# Fitting an antibody to an IraD/Gp25-like domain

This site on a bacterial IraD/Gp25-like domain-containing protein poses a problem of mixed chemistry. Acidic, basic and uncharged side chains sit close together on its strands and helical surface, so a group that attracts one can repel its neighbor. Everything said here about binding, structures and outcomes alike, is computed rather than measured.

Target sequence: MDSARVYGRGMAFPPRVGADGRIAWSEGEPNVREAIRIVLSTEPGERLRLPAFGAGLRRFLFEPNTLATHTLIRQTIAEALKRWEPRIQVEAVEVQVDEADAESALATITYRLVATQVQERVSLRVGVSA

Starting antibody Fv: VH: DVQLQESGPSLVKPSQTLSLTCSVTGDSVSLEAWSWIRKFPGNRLEYMGYVDISGNPYYNPSLKSRISITRDTSKNQYYLDLNSVTTEDTATYYCANHLLSYWGQGTLVTVSA VL: DIVLTQSPATLSVTPGNSVSLSCRASQSVGRQLHWYQQKSHESPRLLIKFADELASGIPSRFSGSGSGTDFTLSINSVETEDFGMYFCQQNLGPHSTFGGGTKLEIK

Predicted starting complex, target first:
């Protein structure tokens, strides 16, 4: 059993069915932020029970760090979160070169929690070619 | 570069529907949330509402009974419809992305008999 | 509605001097407070996002501070192109609101 259900903490991705027959969800905004990062760091095929789960962002590792690649990253992130994170409404995905690392693009996701309607942000690095 | 352009009538009669279009170039309407804002005479700004990446609208409660914000991703446009207008709806109308980092040039709409 | 009160309504300044503009929220908005400039016959321009983050292309003489209910926009060494209207905006929930504005004018 995921400790998040006992302590109101984050849901493990993929979602699990808890002892009460419901999907185990953590409580609070930090759990949602963690779940977003899990979706975006997971490749399809990595989860045996949910082989379609994930964004597949590693496919960009060999793509140049250009505006065209950034547009594809934005599309991929938005589609994955729409499919796999129903607790949020994505409002924007911004992608730019990480100035500290030419082999990374910095993606910033602005979203709103469905339950509270409060706006939040999360950032992650996406590996690309320099 | 992202550019937004409002279009629609500059004059609308009271009780009619005000309909505006925002045309977006340089970005896809399906990849972001998009807002409508208006500025009244006297420099007061009012946030009217937005449509999110999934196409769901969210409206200013004071306008909720009269407003509709929709989009057409195939035309890369989104729209404002404001029903039953009065002279108090005279304003400059702006389209903008939801983060309000890109704005259209604005279009003045006058509501007058 | 979350009411944003900006003060002063008008601020007269000689170019080269520094100024601070105030925005106060009727309830906490955390850091979800943004600042815009609007010059005559122009659309608003984002200056500061999330209380203190300088927007792309904005000169470093602009800065923001605050959290919760009290926020400040500072302009160090005002230049002639800085005159115009300044608005704060909160975006904590889906119903965003703007302050009434501060007019920055030449003394």
């Amino acid at each position: 059993m995921d400790s998040a259900r006992v302590y109101g903490r984050g849901m493990a991705f993929p979602p699990r069915v808890g002892a009460d027959g419901r999907i185990a969800w953590s409580e609070g905004e930090p759990n949602v932020r963690e779940a977003i990062r899990i979706v975006l760091s997971t490749e399809p095929g990595e989860r045996l029970r949910l082989p379609a789960f994930g964004a597949g962002l590693r496919r960009f590792l060999f793509e140049p760090n250009t505006l065209a690649t950034h547009t594809l990253i934005r599309q991929t992130i938005a589609e994955a979160l729409k499919r796999w994170e129903p607790r949020i409404q994505v409002e924007a995905v911004e992608v730019q070169v990480d100035e500290a690392d030419a082999e990374s693009a910095l993606a910033t996701i602005t979203y709103r929690l469905v339950a509270t309607q409060v706006q939040e942000r999360v950032s992650l690095r996406v590996g690309v070619s320099a | 570069d992202v550019q937004l352009q409002e279009s629609g009538p500059s004059l609308v009669k009271p009780s009619q529907t005000l309909s505006l279009t925002c045309s977006v170039t340089g970005d896809s309407v399906s990849l972001e949330a998009w807002s409508w804002i208006r500025k009244f005479p006297g420099n007061r700004l009012e946030y009217m509402g937005y449509v999110d990446i999934s196409g769901n609208p969210y409206y200013n409660p004071s306008l909720k009974s009269r407003i509709s914000i929709t989009r057409d991703t195939s035309k890369n446009q989104y729209y404002l419809d404001l029903n039953s207008v009065t002279t108090e709806d005279t304003a400059t109308y702006y389209c903008a992305n939801h983060l309000l980092s890109y704005w259209g040039q604005g279009t003045l709409v006058t509501v007058s008999a | 509605d979350i009411v944003l009160t900006q003060s002063p309504a008008t601020l007269s300044v000689t170019p080269g001097n520094s100024v601070s503009l105030s925005c106060r929220a009727s309830q906490s908005v955390g850091r979800q407070l943004h600042w815009y400039q609007q010059k005559s016959h122009e659309s608003p321009r984002l200056l500061i996002k999330f209380a203190d983050e300088l927007a792309s292309g904005i000169p470093s003489r602009f800065s923001g501070s605050g959290s919760g209910t009290d926020f400040t926009l500072s302009i160090n060494s005002v230049e002639t192109e800085d005159f115009g209207m300044y608005f704060c905006q909160q975006n904590l929930g889906p119903h965003s609101t703007f302050g009434g504005g501060t007019k920055l004018e030449i003394k």

Numbering is sequential along each chain. Initially, the heavy chain covers the target's helical Arg74 and the strand around Glu91, while the light chain meets target Arg112, Gln117, Gln119 and Arg121. Each round starts from the best design so far.

## Round 1: light G93R

Q: Is light G93R predicted to bind better than, worse than or the same as the starting design?

A: Better, and it is carried forward. In CDR-L3, light Gly93 makes a backbone hydrogen bond to target Arg112. Arginine loses that bond and only grazes the target. However, light Asn91 gains hydrogen bonds to Arg112 as heavy Tyr50 lets go of it, so the benefit may come from a rearranged loop.

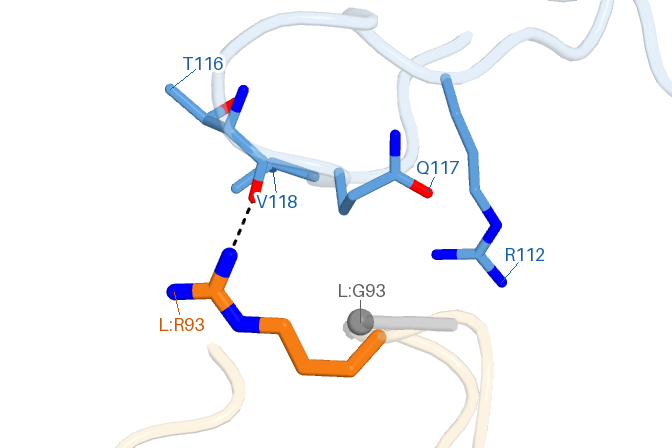
Light G93R near target Arg112, Thr116, Gln117 and Val118, with the old side chain gray, the new one orange and target residues blue. Each close-up shows one of several predicted models, with close polar atoms joined by dashes; some don't hold up in repeat predictions, and the text doesn't count them.

## Round 2: heavy Y58F

Q: Would heavy Y58F make a stronger or weaker candidate?

A: Neither; it is predicted to be equivalent and is not kept. In CDR-H2, heavy Tyr58 rests against target Gln89 and hydrogen-bonds to it. Phenylalanine preserves only the packing, which suggests that the hydroxyl adds little.

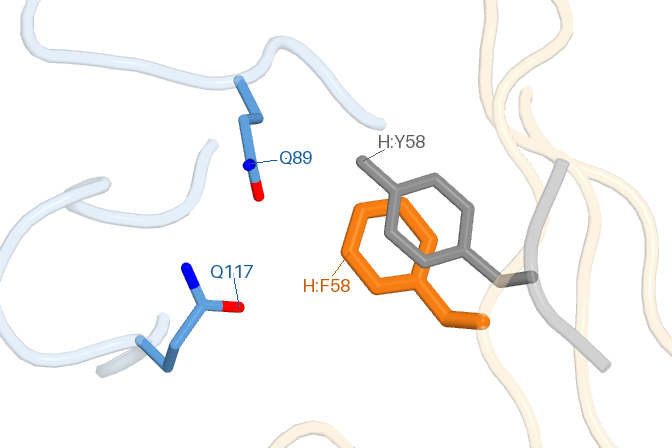
Heavy Y58F with target Gln89 and Gln117.

## Round 3: light P94R

Q: Is light P94R harmful or helpful to the modelled complex?

A: Roughly neutral, so proline stays. Both residues at this CDR-L3 position lie against target Arg112 and Gln117. Arginine adds a hydrogen bond to Gln117, perhaps offset by its flexibility or by bringing positive charge toward Arg112.

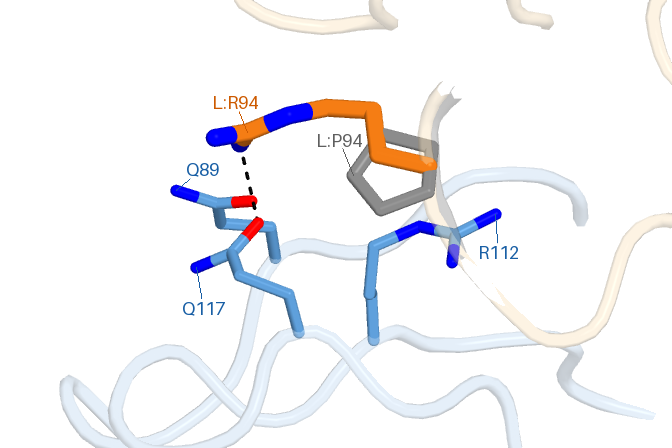
Light P94R with target Gln89, Arg112 and Gln117.

## Round 4: heavy Y50R, heavy I53E and light P94Y

Q: Suppose heavy Y50R, heavy I53E and light P94Y were present. Would the antibody be a poorer binder?

A: Yes, far poorer by prediction, and the set is dropped. Beforehand, heavy Tyr50 in CDR-H2 hydrogen-bonds to target Glu91, heavy Ile53 lies against target Val90 and Glu91, and light Pro94 meets target Arg112 and Gln117. The variant cannot be placed reliably, so its contacts are unknown. A new acid beside Glu91 could be repelled, but no mutation can be singled out.

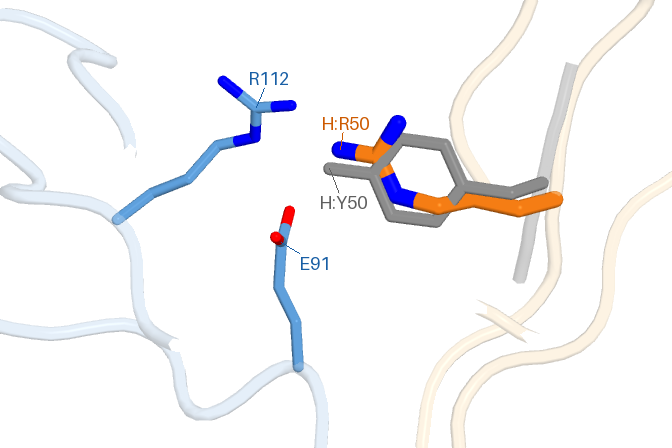
Heavy Y50R, with the variant laid onto the earlier design's pose, near target Glu91 and Arg112.

## Round 5: heavy E32R, heavy L99F and light N91A

Q: Do heavy E32R, heavy L99F and light N91A damage binding?

A: They do; predicted binding suffers greatly, and none is kept. In CDR-H1, heavy Glu32 forms a salt bridge with target Arg74, and arginine turns that attraction into a meeting of positive charges. In CDR-H3, heavy Phe99 keeps leucine's packing with target Ala92 and Thr110 but loses Glu94. Light Ala91 holds target Arg112 only through the backbone bond. The charge reversal is a plausible cause, though it is not tested alone.

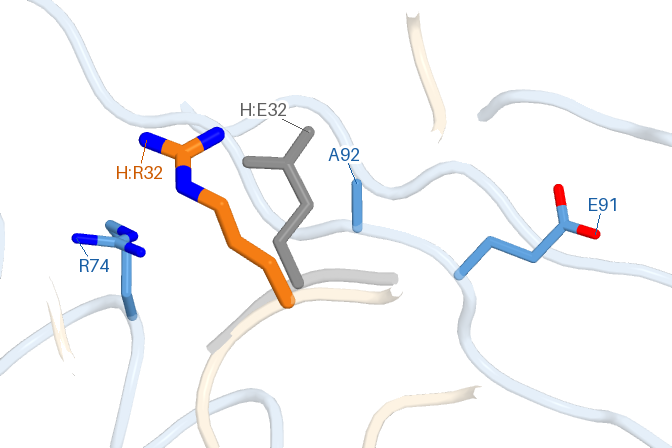
Heavy E32R with target Arg74, Glu91 and Ala92.

## Round 6: light R93L and P94E

Q: Would ordering light R93L with P94E give me a better binder than I have now?

A: No, it is expected to be worse and is set aside. Light Leu93 skims the target much as arginine does. Light Glu94 gives up proline's packing against target Arg112 and Gln117 and forms no salt bridge in return. That lost packing may explain the decline.

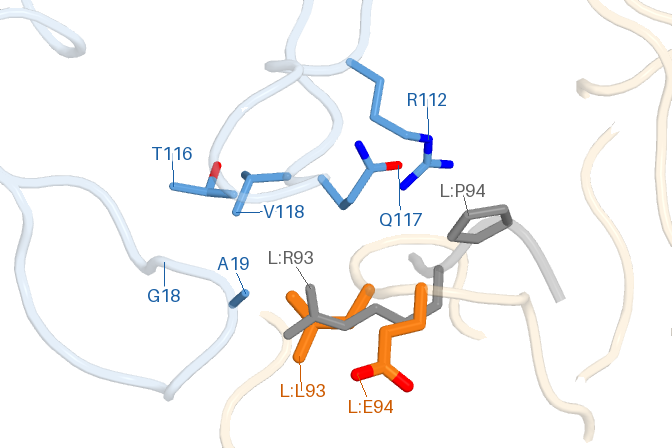
Light R93L and P94E with target Arg112, Thr116, Gln117 and Val118.

## Round 7: heavy D27E, heavy I53V and light F50G

Q: Is the variant with heavy D27E, heavy I53V and light F50G better than, worse than or the same as the best design so far?

A: Far worse in the prediction, so it is dropped. Heavy Glu27 preserves the CDR-H1 salt bridge to target Arg74. Heavy Val53 still packs against target Val90 and Glu91 and adds a backbone bond to Val90. In CDR-L2, however, glycine removes the light Phe50 ring from target Arg121. Aromatic rings suit arginine's flat, charged end, making this loss the likeliest of the possible causes.

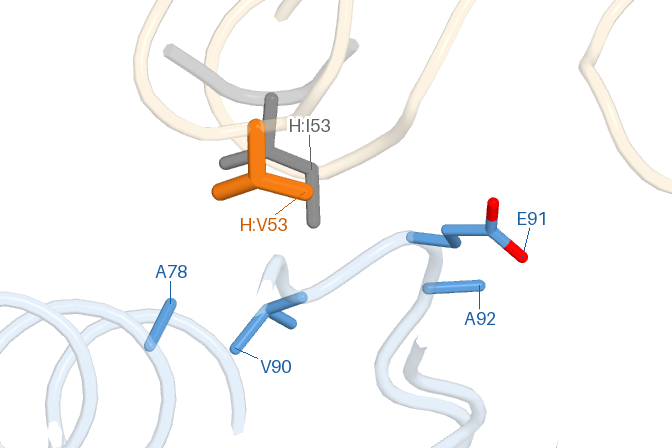
Heavy I53V with target Ala78, Val90, Glu91 and Ala92.

## Round 8: light E53W

Q: Would light E53W make a stronger or weaker candidate?

A: Weaker, by prediction, so glutamate stays. Light Glu53 in CDR-L2 forms a salt bridge with target Arg121, which tryptophan hardly reaches. A new bridge from light Lys49 to target Glu94 apparently fails to compensate.

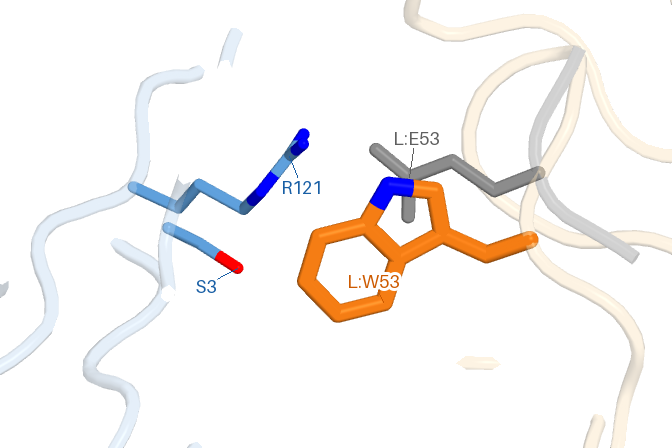
Light E53W with target Ser3 and Arg121.

## Round 9: heavy Y58Q

Q: Is heavy Y58Q harmful or helpful to the complex?

A: Neither; it is modelled as roughly neutral and is not kept. Glutamine trades tyrosine's contacts with target Gln89 for a hydrogen bond to target Gln117. Together with heavy Y58F, this suggests a tolerant position.

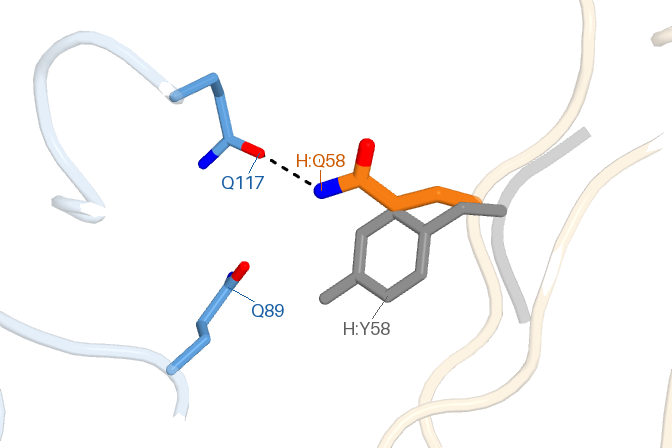
Heavy Y58Q with target Gln89 and Gln117.

## Round 10: light Q32G

Q: Suppose light Q32G were present. Would the antibody be a poorer binder?

A: No, it is predicted to be about as good, and the best design so far stands. Light Gln32 in CDR-L1 hydrogen-bonds to the backbone and side chain of target Gln119, while glycine makes no lasting contact. Those bonds may be worth little more than the bonds to water they replace.

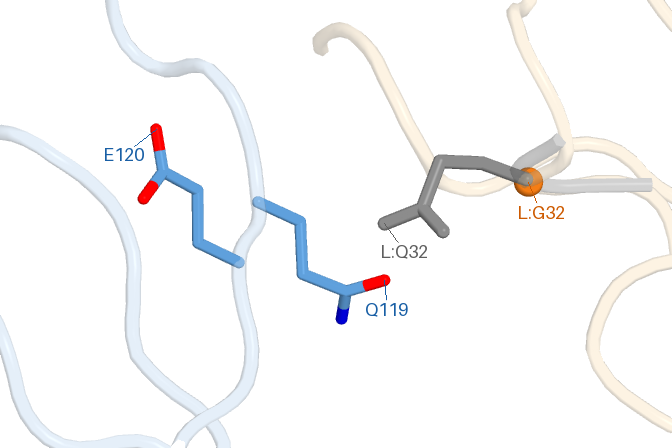
Light Q32G with target Gln119 and Glu120.

## Round 11: heavy I53L, light N91G and light R93F

Q: Do heavy I53L, light N91G and light R93F damage binding?

A: They do; computed binding falls sharply, and the set is dropped. Heavy Leu53 keeps the packing with target Val90 and Glu91, and light Phe93, like arginine, only brushes the target. Light Gly91 loses its bonds to target Arg112, light Leu92 loses its backbone bonds to target Arg112 and Gln119, and light Pro94 leaves target Gln117. Glycine may loosen CDR-L3, though the phenylalanine could also disturb it.

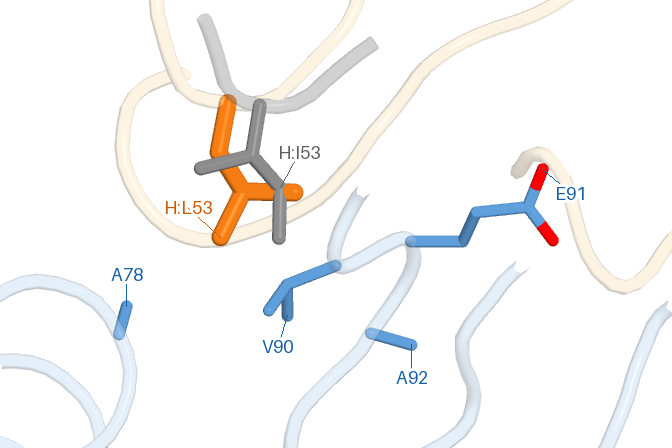
Heavy I53L with target Ala78, Val90, Glu91 and Ala92.

## Round 12: heavy L31N, Y50R and H98R

Q: Would ordering heavy L31N, Y50R and H98R give me a better binder?

A: No, a worse one is predicted, so none is kept. Heavy Asn31 loses leucine's packing against target Arg74 and Gln75, and heavy Arg50 loses tyrosine's hydrogen bond to target Glu91. In CDR-H3, heavy Arg98 replaces histidine's hydrogen bond to Glu91 with a salt bridge but sits near the target's positive Arg112. Heavy Glu32 also loses its bridge to Arg74. The new charge pair seems insufficient to repay these costs.

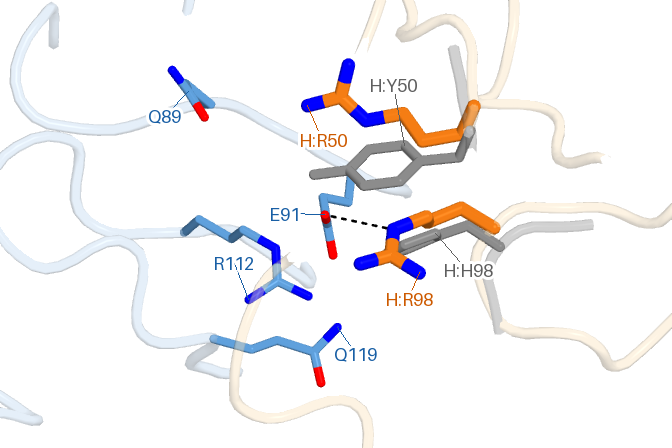
Heavy H98R and Y50R with target Gln89, Glu91, Arg112 and Gln119.

## Round 13: light Q32N and L92Y

Q: Is light Q32N with L92Y better than, worse than or the same as the best design so far?

A: Better, by prediction, and both are carried forward. The shorter light Asn32 still hydrogen-bonds to target Gln119, though no longer to its backbone. Light Tyr92 retains leucine's backbone bonds to target Arg112 and Gln119 and its packing with Val118. Light Arg93 now settles against Val118 too. A closer CDR-L3 fit may be responsible, but neither mutation is tested alone.

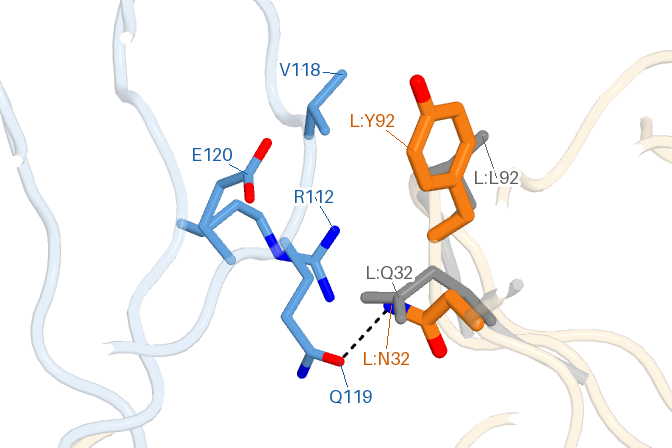
Light L92Y and Q32N with target Arg112, Val118, Gln119 and Glu120.

## Round 14: heavy I53L, light N91S and light P94R

Q: Would heavy I53L, light N91S and light P94R make a stronger or weaker candidate?

A: Stronger, the prediction suggests, and all are carried forward. Heavy Leu53 packs as isoleucine does. Light Ser91 keeps the backbone bond to target Arg112 and trades the other bond for one to target Gln119. Light Arg94 preserves proline's packing and hydrogen-bonds to target Gln89, despite the like charge of Arg112 nearby. Light Asn32 gains a bond to the Gln119 backbone, while light Arg93 stops packing against target Val118. Since light P94R alone is neutral in round 3, the gain may depend on its companions or on the mutations from round 13.

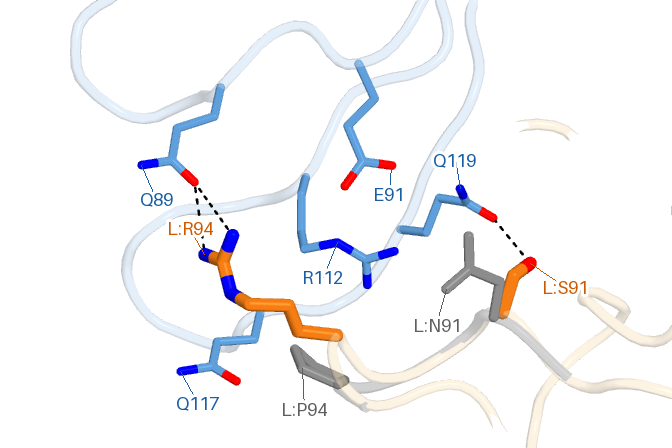
Light P94R and N91S with target Gln89, Glu91, Arg112, Gln117 and Gln119.

## Round 15: heavy L99D, light E53T and light Y92H

Q: Are heavy L99D, light E53T and light Y92H harmful or helpful to the modelled complex?

A: Harmful, so they are dropped. Heavy Asp99 loses leucine's packing and puts negative charge beside target Glu94. Light Thr53 gives up the salt bridge to target Arg121, and heavy His98 loses its hydrogen bond to target Glu91. Light His92 keeps tyrosine's contacts, so the other mutations look more likely to be responsible.

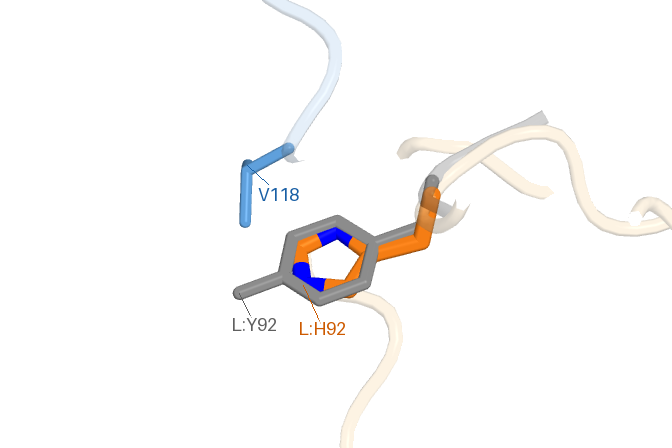
Light Y92H with target Val118.

## Round 16: light R31K

Q: Suppose light R31K were present. Would the antibody be a poorer binder?

A: No, it is expected to be about as good, and arginine stays. Neither residue at this CDR-L1 position stays in touch with the target, and the charge is unchanged, which probably explains the tie.

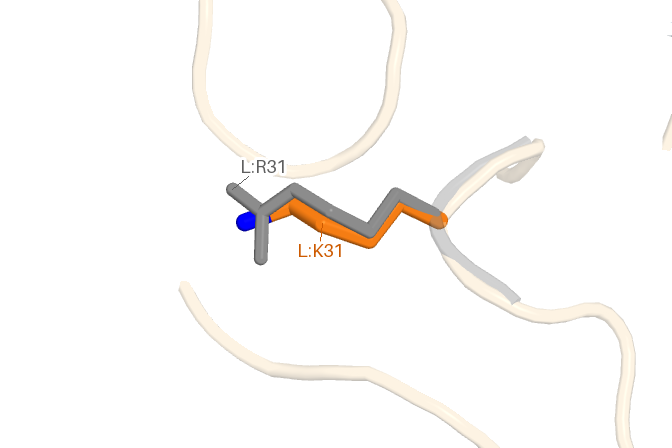
Light R31K, with no target residue close enough to be drawn.

## What this target wants from a binder

The overall best design comes from round 14 and is predicted to be far better than the start. It carries heavy I53L and light Q32N, N91S, L92Y, G93R and P94R.

Final sequence: VH: DVQLQESGPSLVKPSQTLSLTCSVTGDSVSLEAWSWIRKFPGNRLEYMGYVDLSGNPYYNPSLKSRISITRDTSKNQYYLDLNSVTTEDTATYYCANHLLSYWGQGTLVTVSA VL: DIVLTQSPATLSVTPGNSVSLSCRASQSVGRNLHWYQQKSHESPRLLIKFADELASGIPSRFSGSGSGTDFTLSINSVETEDFGMYFCQQSYRRHSTFGGGTKLEIK

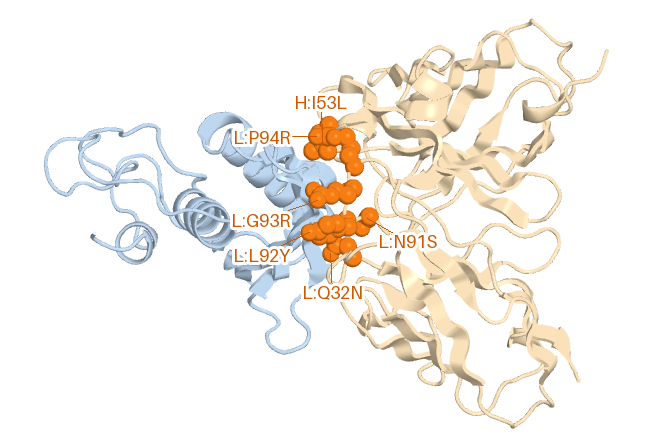
The whole final complex, with the target pale blue, the binder pale orange and side chains that differ from the start as orange spheres.

On the light chain, the predictions favor a CDR-L3 whose backbone stays bonded to target Arg112 and Gln119. The best combination has a small polar serine at 91, tyrosine at 92 against target Val118, and arginines at 93 and 94 that reach the target's Thr116 backbone and Gln89, respectively. Target Arg121 appears to want an aromatic ring at light 50 and an acid at light 53.

On the heavy chain, the predictions favor acids near target Arg74, although only heavy Asp27 bridges to it in the final model, where heavy Glu32 packs against target Ala92. Heavy Tyr50 and His98 supply hydrogen bonds to target Glu91, and aliphatic side chains at heavy 31, 53 and 99 supply packing. Heavy 58 and light 31 and 32 tolerate the substitutions tried.

The predictions argue against removing the acid at light 53. With less certainty, because these mutations come in groups, they also disfavor glycine at light 50 or 91, arginine at heavy 32, 50 or 98, and acids at heavy 53, heavy 99 or light 94.